Mutating a minibinder against clathrin heavy chain

Target, clathrin heavy chain: MFLRSPEVGDRCYDDKMYEAAKLLYNNVSNFGRLASTLVHLGEYQAAVDGARKANSTRTWKEVCFACVDGKEFRLAQMCGLHIVVHADELEELINYYQDRGYFEELITMLEAALGLERAHMGMFTELAILYSKFKPQKMREHLELFWSRVNIPKVLRAAEQAHLWGELVFLYDKYEEYDNAIITMMSHPADAWKEGQFKDIVTKVANVELYYKAVQFYLEFKPLLLNDLLIVLSPRLDHTRAVNFFSKDAMQYASESKDIELAEELLAWFLNEDKKECFAACLFTCYDLLRPDVVLETAWRHNIMDFSMPYFIQVMREYLSKVDKLEASESLRKQEEQATESQPIVYALGH

Starting minibinder: DMDEVMAGMSPEERKRFKKLMKKLAKAKKELRDIEDSGDDDDDKKKKLRVKFLIVLLMLIDIVGDSFDGDFVSLFSALDAVDS

Co-folded model of the target and the binder:
């Protein structure tokens, strides 16, 4: 009678009489409290056996965490496999290992969990995050197998934070985030850029500005491959927009490089192709490189003075300002010469 | 298939197109020669890249005016001239 009273077992447990509590809980088949008692006795294998008989998430967690505290990682894993199948319990379990620095043991447990019939998105996601931080060499194979079974925003963020640019491009490609894939390849070319993959993905981007940025990237870093890119992009390029974009790029480069010959070649080209607006833009972009007398003759000969007049007005105003400054400087210099001539030569005689 | 690219062009456009293709081939060769020599003169490389871009702009404009912007034929012809 008294051996079957639940109060006697609980009283023994509360008084820390764990050997007695063990016998009493076993006698009444209270396997949850038995497992709790066994971990206090350091009998971790028996506690796992008790947790299996109780088969409650609460008991599995209690024994698992006690096994982690006791550094019994094989037994902790056995318990953990019964916990990870419940998505709502996964975060607490992961935090328990992480707070104690047991990252390798956590990874091993989650790797074993992928073999379970009840593997869920949280398991694949958290393992991917742990790989990104601690085992980046395993990240690629994991993503190749399970990219469709992970939480997309979390894994993208993890790959980005870990600077796994190749894996990030792989994910962007699989998730059809083609604009972001192209941007990533151009931003981190040493790790992420591959010729065939870039050409395949660039045809799929939604933002047409990225076509022109891709051409600029190849012009600067991959000039021998530029023709191959342009073949792929040519059906998507708007003719007028392409001319305007590259004309602006060429003008800007001529100005920054201070290449007078290039600026004059651009002007001649715009005139020969009747690109009056580009001609006018080039006058202002390359303003400091151009000779206004040459531009005046050219504009007059090609009957484009109306497109060039704002440029000549600015040139005339600037020249008048320079003449005014030179006249002022010359007047000051003459005044200083007259003052110097009137000044006695005192310092040469006495000091 | 330079003939296909030039089929929609006037005689003047064909002359201009051939001149630009020759300039483009020359610029490509000069750039390859600099890379093969191991010369790291960044200003020289930038000048050649801009000349390449200018000639490319001229070709794009001619192609867009002449045969409805079919750049595939243009760049196939560019590869043939480069040999």
């Amino acid at each position: 009678m008294f051996l079957r009273s639940p109060e006697v077992g609980d009283r023994c447990y509360d008084d820390k009489m764990y050997e007695a509590a063990k016998l009493l809980y076993n006698n009444v088949s209270n396997f949850g409290r038995l497992a709790s008692t066994l971990v206090h006795l350091g009998e971790y294998q028996a506690a796992v056996d008790g947790a299996r008989k109780a088969n409650s998430t609460r008991t599995w967690k209690e024994v698992c965490f006690a096994c982690v505290d006791g550094k019994e990682f094989r037994l902790a894993q056995m318990c953990g496999l019964h916990i990870v199948v419940h998505a709502d319990e996964l975060e607490e379990l992961i935090n328990y290992y992480q707070d104690r620095g047991y990252f390798e043991e956590l990874i091993t447990m989650l790797e074993a969990a992928l073999g379970l019939e009840r593997a869920h998105m949280g398991m694949f996601t958290e393992l991917a995050i742990l790989y990104s931080k601690f085992k980046p060499q395993k990240m690629r194979e994991h993503l190749e197998l399970f990219w469709s079974r992970v939480n997309i925003p979390k894994v993208l963020r993890a790959a980005e934070q870990a600077h796994l640019w190749g894996e990030l491009v792989f994910l962007y490609d699989k998730y059809e985030e083609y604009d972001n894939a192209i941007i990533t390849m151009m931003s981190h070319p040493a790790d992420a850029w591959k010729e065939g993959q870039f050409k395949d993905i660039v045809t799929k981007v939604a933002n047409v500005e990225l076509y022109y940025k891709a051409v600029q990237f190849y012009l600067e870093f991959k000039p021998l491959l530029l023709n191959d890119l342009l073949i792929v992009l040519s059906p998507r390029l708007d003719h007028t927009r392409a001319v305007n974009f590259f004309s602006k790029d060429a003008m800007q480069y001529a100005s920054e490089s201070k290449d007078i010959e290039l600026a004059e070649e651009l002007l001649a080209w715009f005139l020969n192709e009747d690109k009056k607006e580009c001609f006018a833009a080039c006058l202002f972009t390359c303003y400091d490189l151009l000779r206004p007398d040459v531009v005046l003759e050219t504009a007059w000969r090609h009957n484009i003075m109306d497109f060039s007049m704002p440029y000549f007005i600015q040139v005339m105003r600037e020249y008048l300002s320079k003449v005014d400054k030179l006249e002022a400087s010359e007047s000051l210099r003459k005044q200083e010469e007259q003052a110097t001539e009137s000044q006695p030569i005192v310092y040469a005689l006495g000091h | 298939d330079m003939d296909e690219v030039m089929a929609g062009m006037s005689p003047e456009e064909r002359k201009r197109f051939k001149k630009l293709m020759k300039k483009l081939a020359k610029a490509k060769k000069e750039l390859r020669d600099i890379e093969d020599s191991g010369d790291d003169d960044d200003d020289k490389k930038k000048k050649l890249r801009v000349k390449f871009l200018i000639v490319l702009l001229m070709l794009i404009d001619i192609v867009g005016d002449s045969f409805d912007g079919d750049f595939v034929s243009l760049f196939s012809a560019l590869d043939a001239v480069d040999s």

All structures and outcomes here are computed rather than measured, with each effect judged by comparing predicted interfaces.

Variant 1. What is the verdict on R49I, in binder helix 3? Prediction: beneficial. The starting design has no reliable placement on the target, whereas this variant settles with I49 against target Y253. A compact hydrophobic side chain probably suits that aromatic ring better than a long, charged arginine. The mutation is kept.

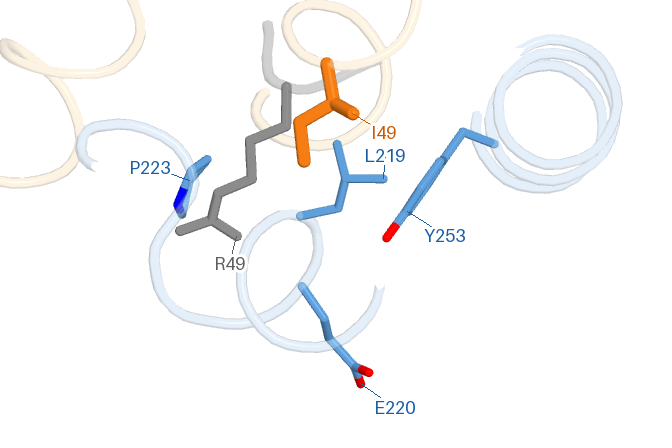
R49I near target L219, P223 and Y253, with the old side chain gray, the new one orange and target residues blue. The close-ups each come from a single predicted structure, whose polar contacts are dashed; the text follows the consensus of the predictions, so the two can differ.

Variant 2. Is the effect of K28M+I60N on affinity positive, negative or null? Prediction: strongly negative. Beforehand, K28 in binder helix 2 only grazes target L224 and N227, while I60 in helix 3 rests on target H239 and F246. Afterward, no dependable complex emerges. Making position 60 polar plausibly spoils its packing, though neither mutation is tested alone. Both are dropped.

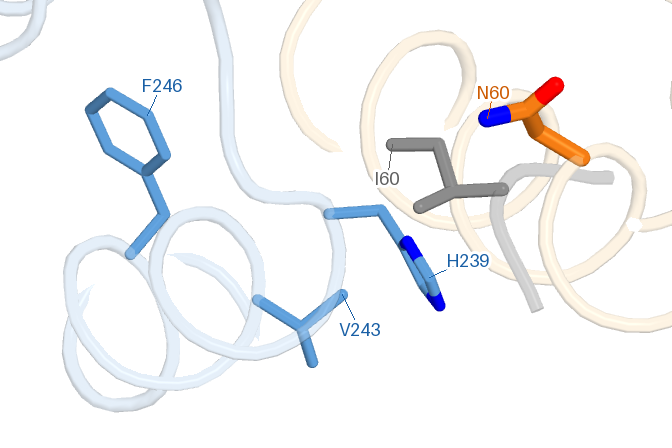
I60N beside target H239, V243 and F246.

Variant 3. True or false: compared with the best design so far, K23R+D79Q changes binding very little? Prediction: false; binding improves. In binder helix 2, K23 has no lasting partner, but R23 forms a salt bridge with target E265. In helix 4, Q79 preserves the contact with target I231 while removing a negative charge near target D228. Either electrostatic change could help, and both carry forward.

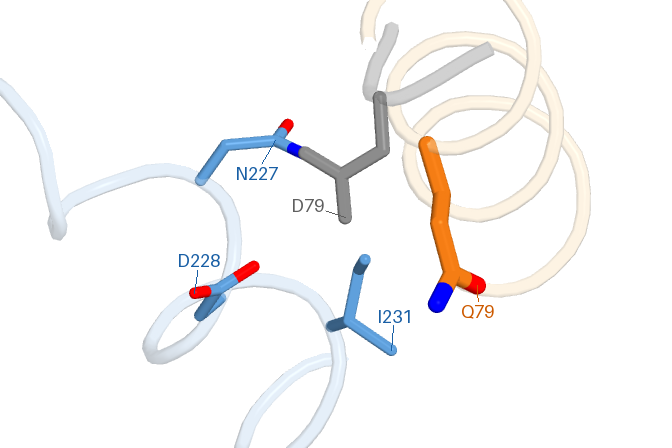
D79Q beside target N227, D228 and I231.

Variant 4. What is the verdict on V50R+Q79D? Prediction: highly detrimental. V50, in binder helix 3, nestles among target Y253, A254 and L262, where a bulky, charged arginine probably fits poorly. Q79D also restores the acid that sat near target D228. With both, the binder cannot be placed reliably, so V50 and Q79 stay.

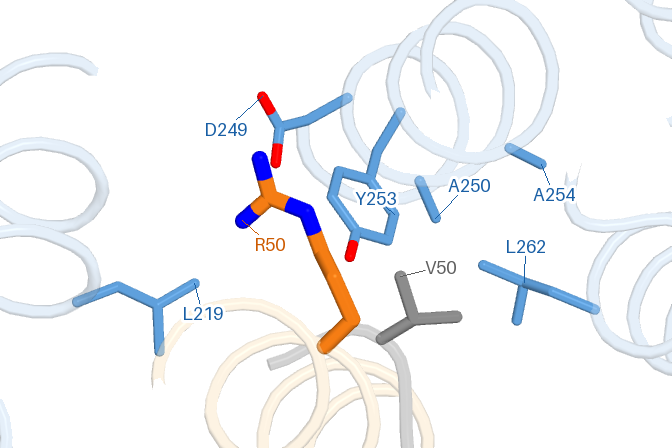
V50R among target Y253, A254 and L262.

Variant 5. Does I49Y+I54M have a positive, negative or null effect on affinity? Prediction: strongly negative. In binder helix 3, I49 meets target Y253 and I54 meets target E265 and L266; replacing both leaves the binding mode uncertain. Tyrosine may crowd the site, or flexible methionine may fit less snugly than branched isoleucine. Neither is adopted.

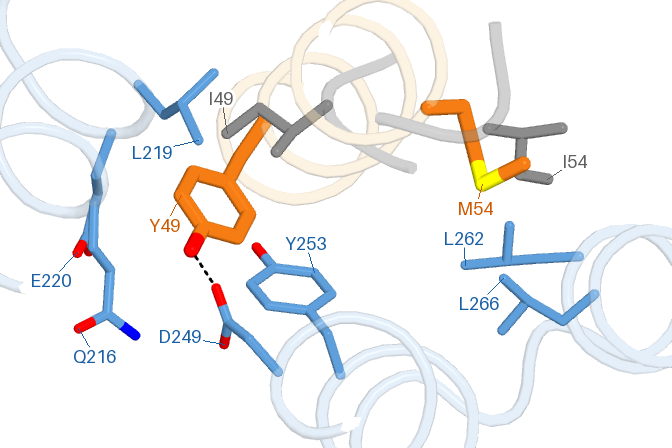
I49Y+I54M near target L219, Y253, L262 and L266.

Variant 6. True or false: L31N+F75W leaves binding nearly unchanged? Prediction: true. The binder does, however, sit differently. Position 31 in helix 2 loses its hold on target P223 and L224, while position 75 in helix 4 moves from target L230, I231 and S234 to L224 and N227. New contacts may offset lost ones, so this does not show that tryptophan fits the original site. The pair is set aside.

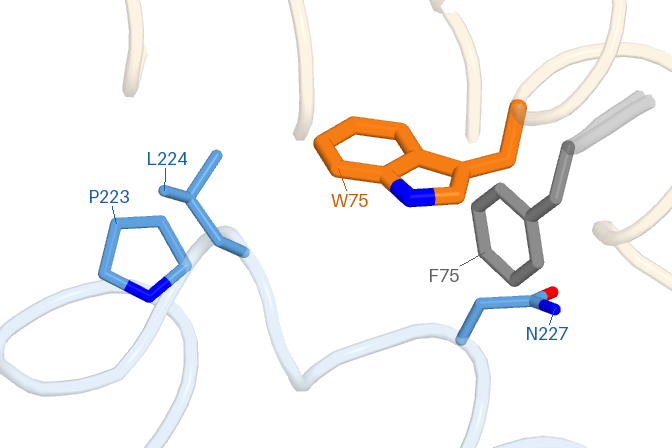
F75W near target P223, L224 and N227, with the old binder superimposed on the new pose.

Variant 7. What is the verdict on L56G+D61N, both in binder helix 3? Prediction: highly detrimental. Before the change, L56 lies against target F246 and D61 touches the similarly charged target E273; after it, no trustworthy arrangement is found. Glycine removes a hydrophobic side chain and tends to destabilize helices, making it the likelier cause, although this pair alone cannot settle that. Both are discarded.

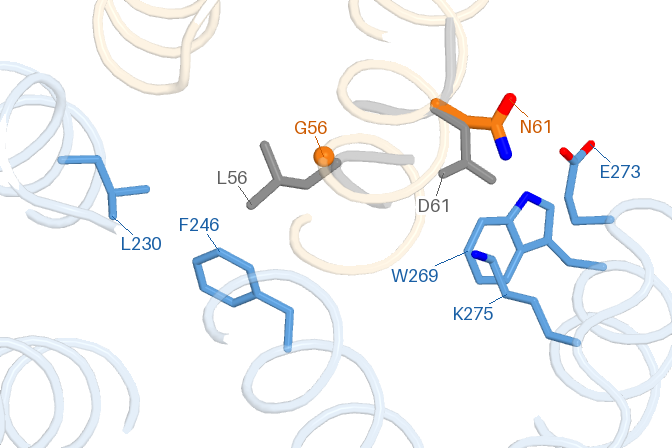
L56G+D61N near target F246, W269 and E273, with the variant overlaid on the earlier design's pose.

Variant 8. Is the effect of M58L+F75H on affinity positive, negative or null? Prediction: strongly negative. M58 in binder helix 3 leans on target W269, and F75 in helix 4 covers target L230, I231 and S234. The variant has no well-defined docking and is dropped. Leucine may lack methionine's reach, or histidine may be too polar for a largely hydrophobic patch.

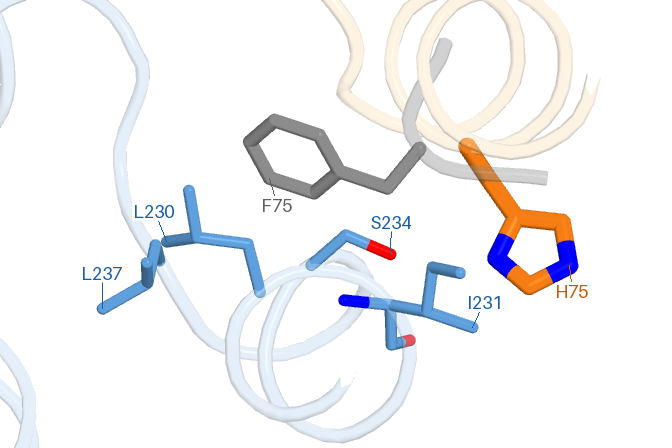
F75H beside target L230, I231, S234 and L237.

Variant 9. True or false: L53S+F75I makes little difference to binding? Prediction: false; binding deteriorates sharply. L53 in binder helix 3 is surrounded by target L219, F246, D249 and A250, a space that small, polar serine probably cannot fill. F75I also takes the aromatic ring away from target L230, I231 and S234. Either could explain why the binder's placement becomes unreliable, and neither is kept.

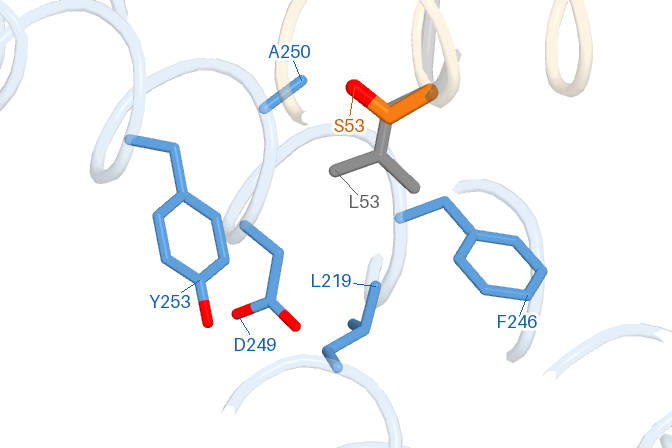
L53S among target L219, F246, D249 and A250, with the variant overlaid on the earlier design's pose.

Variant 10. What is the verdict on D61N alone? Prediction: neutral. Asparagine replaces the charge repulsion at target E273 with a hydrogen bond, but binder V72 loses contact with target P235. The attractive local chemistry brings no net gain, so D61 stays. This result also points to L56G as the main liability in variant 7.

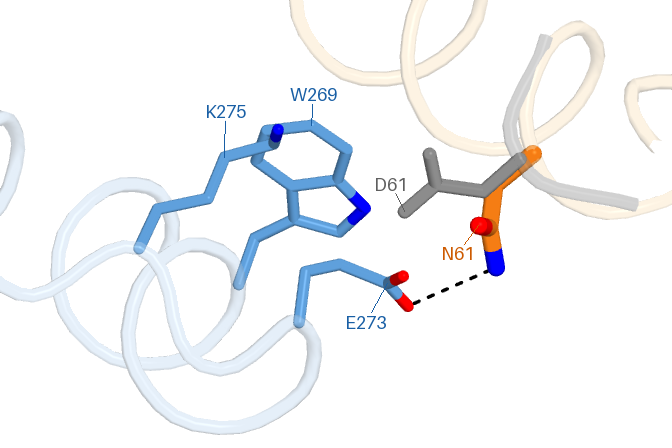
D61N beside target W269, E273 and K275.

Variant 11. Is the effect of V72T+F75Y, in binder helix 4, positive, negative or null for affinity? Prediction: essentially null. Y75 retains phenylalanine's contacts with target L230, I231 and S234, suggesting that a six-membered aromatic ring suits this patch. T72 trades packing against target S234 and P235 for a hydrogen bond to S234. Elsewhere, binder K46 leaves target Y253, and binder F71 leaves target S234 and L237. The pair is not retained.

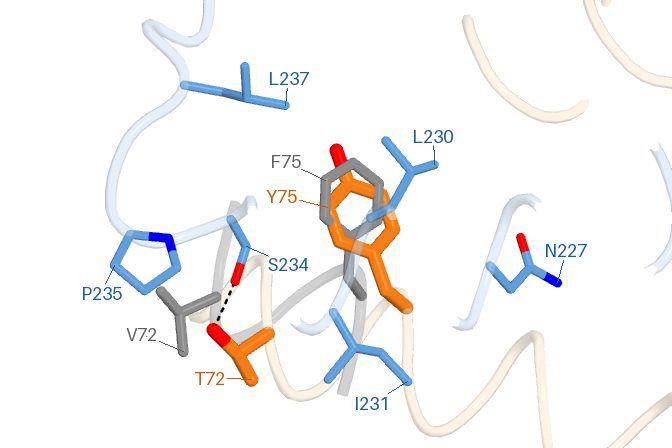
V72T+F75Y near target L230, I231, S234 and P235.

Variant 12. True or false: relative to the best design so far, K28H hardly alters binding? Prediction: false; binding improves. Where lysine in binder helix 2 merely brushes target L224 and N227, histidine hydrogen-bonds to the L224 backbone. Binder F52 and D82 also gain contact with target N227, although D82 approaches the acidic target D228. The shorter, stiffer side chain may help seat this edge of the interface. H28 carries forward.

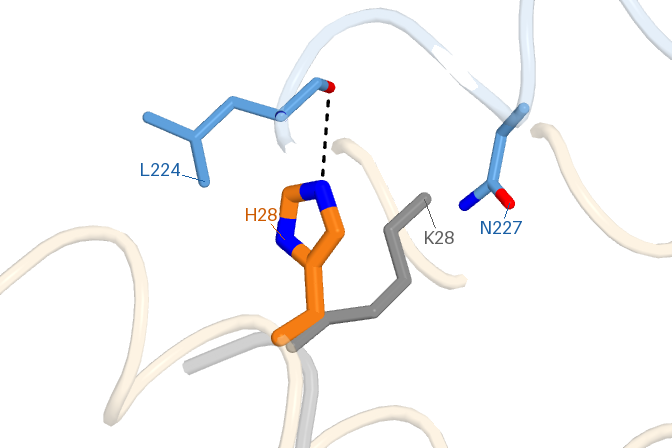
K28H beside target L224 and N227.

Variant 13. What is the verdict on D61N now that the binder carries H28? Prediction: neutral again. N61 once more hydrogen-bonds to target E273 and relieves the repulsion. The contacts do not explain why this yields no benefit, and D61 remains.

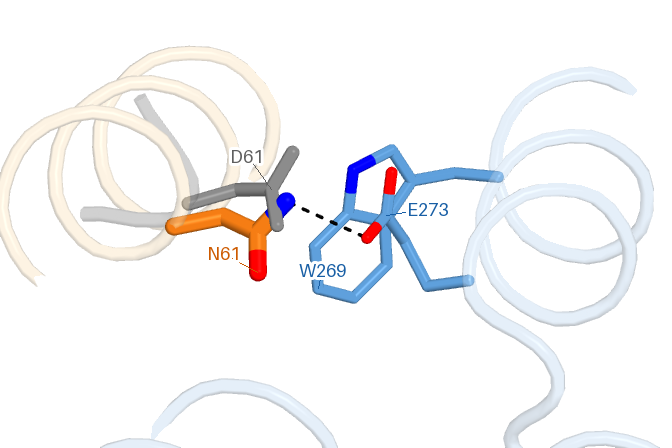
D61N beside target W269 and E273.

Variant 14. Does D43M+F71L have a positive, negative or null effect on affinity? Prediction: positive. In binder helix 3, D43 scarcely reaches target E256 and S257, whereas M43 lies along target S257 and K258. In helix 4, L71 keeps target L237 and H239 but gives up S234 and A242. Binder I60 gains a backbone hydrogen bond to target H239, while binder K47 and F52 lose target S257 and N227, respectively. Methionine's uncharged reach or leucine's smaller size may be responsible. Both are kept.

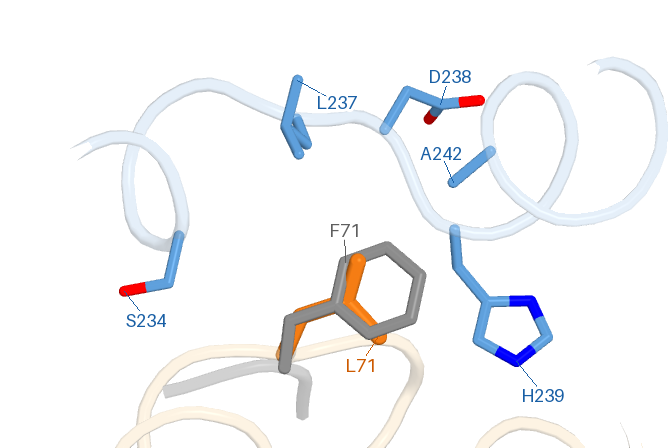
F71L near target S234, L237, H239 and A242.

Variant 15. True or false: V81A changes binding very little? Prediction: false; binding deteriorates. V81 in binder helix 4 only skims target N227, and alanine makes no persistent contact. Yet binder L78 also loses its packing against target N227 and L230, suggesting that valine supports its neighbor. Easing the repulsion between binder D82 and target D228 apparently does not compensate. V81 stays.

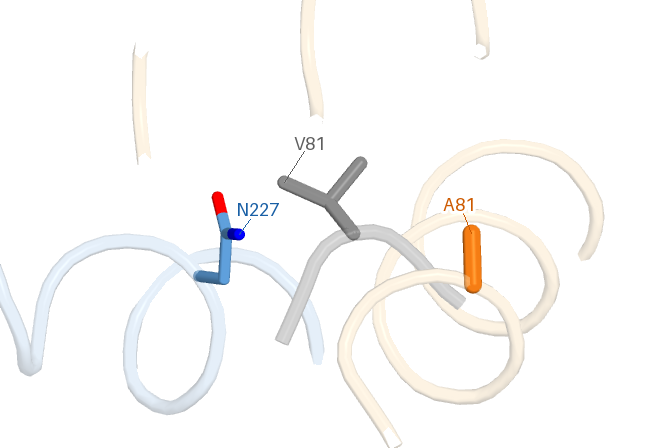
V81A beside target N227.

Variant 16. What is the verdict on V50A+F52Y, in binder helix 3? Prediction: beneficial. F52 has only glancing contact with target L226 and N227, but tyrosine, with its added hydroxyl, hydrogen-bonds to N227. A50 keeps target Y253 while releasing A254 and L262. Binder I49, L53 and I54 gain packing against target P223, Y253 and L262, respectively, while binder K47, I54 and I60 lose it against target L262, E265 and H239. The new bond may help, or the smaller alanine may let the helix resettle. Both are kept.

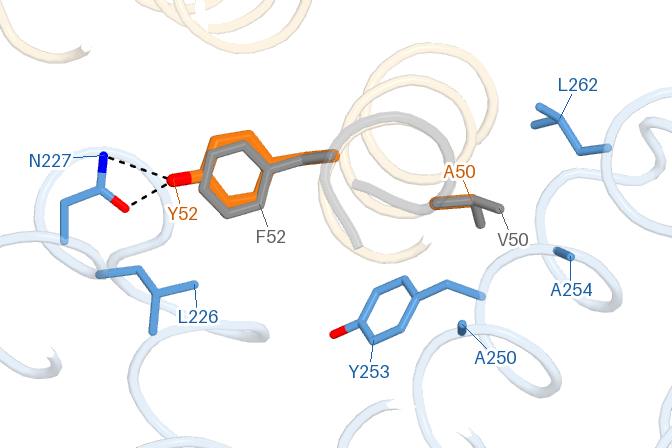
V50A+F52Y near target L226, N227, Y253, A254 and L262.

The best design overall carries K23R+K28H+D43M+R49I+V50A+F52Y+F71L+D79Q. Its interface is modelled with confidence, and it is predicted to bind far better than the start.

Final minibinder: DMDEVMAGMSPEERKRFKKLMKRLAKAHKELRDIEDSGDDDDMKKKKLIAKYLIVLLMLIDIVGDSFDGDLVSLFSALQAVDS

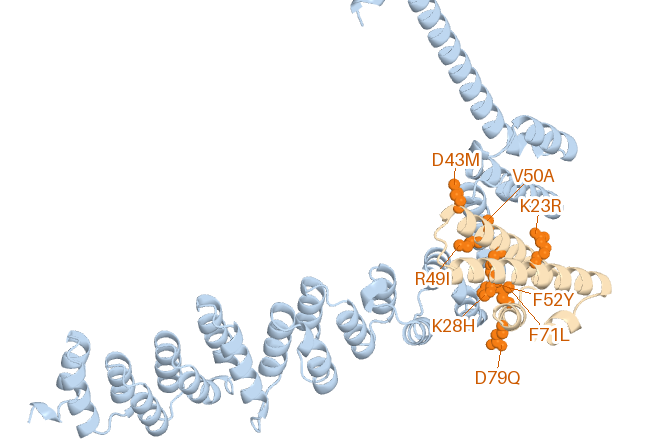
The final complex, with the target pale blue, the binder pale orange and side chains that differ from the start as orange spheres.

For this target, the predictions favor a hydrophobic face on binder helix 3: I49 and a small residue at 50 against target Y253; L53, L56, L57 and I60 around target F246; I54 against target L262 and L266; and M58 against target W269. In binder helix 4, they favor phenylalanine at 75, or possibly tyrosine, over target L230 and S234, with L78 alongside and V81 retained.

Around that core, they favor binder H28 and Y52 for hydrogen bonds to target L224 and N227, binder R23 opposite target E265, and uncharged M43, L71 and Q79. Of these, only H28 is tested alone. They disfavor arginine at binder position 49, alanine at 81 and, on evidence from paired mutations, glycine or polar or charged side chains in the hydrophobic core. An extra hydrogen bond, as at binder position 61, does not by itself ensure better predicted binding.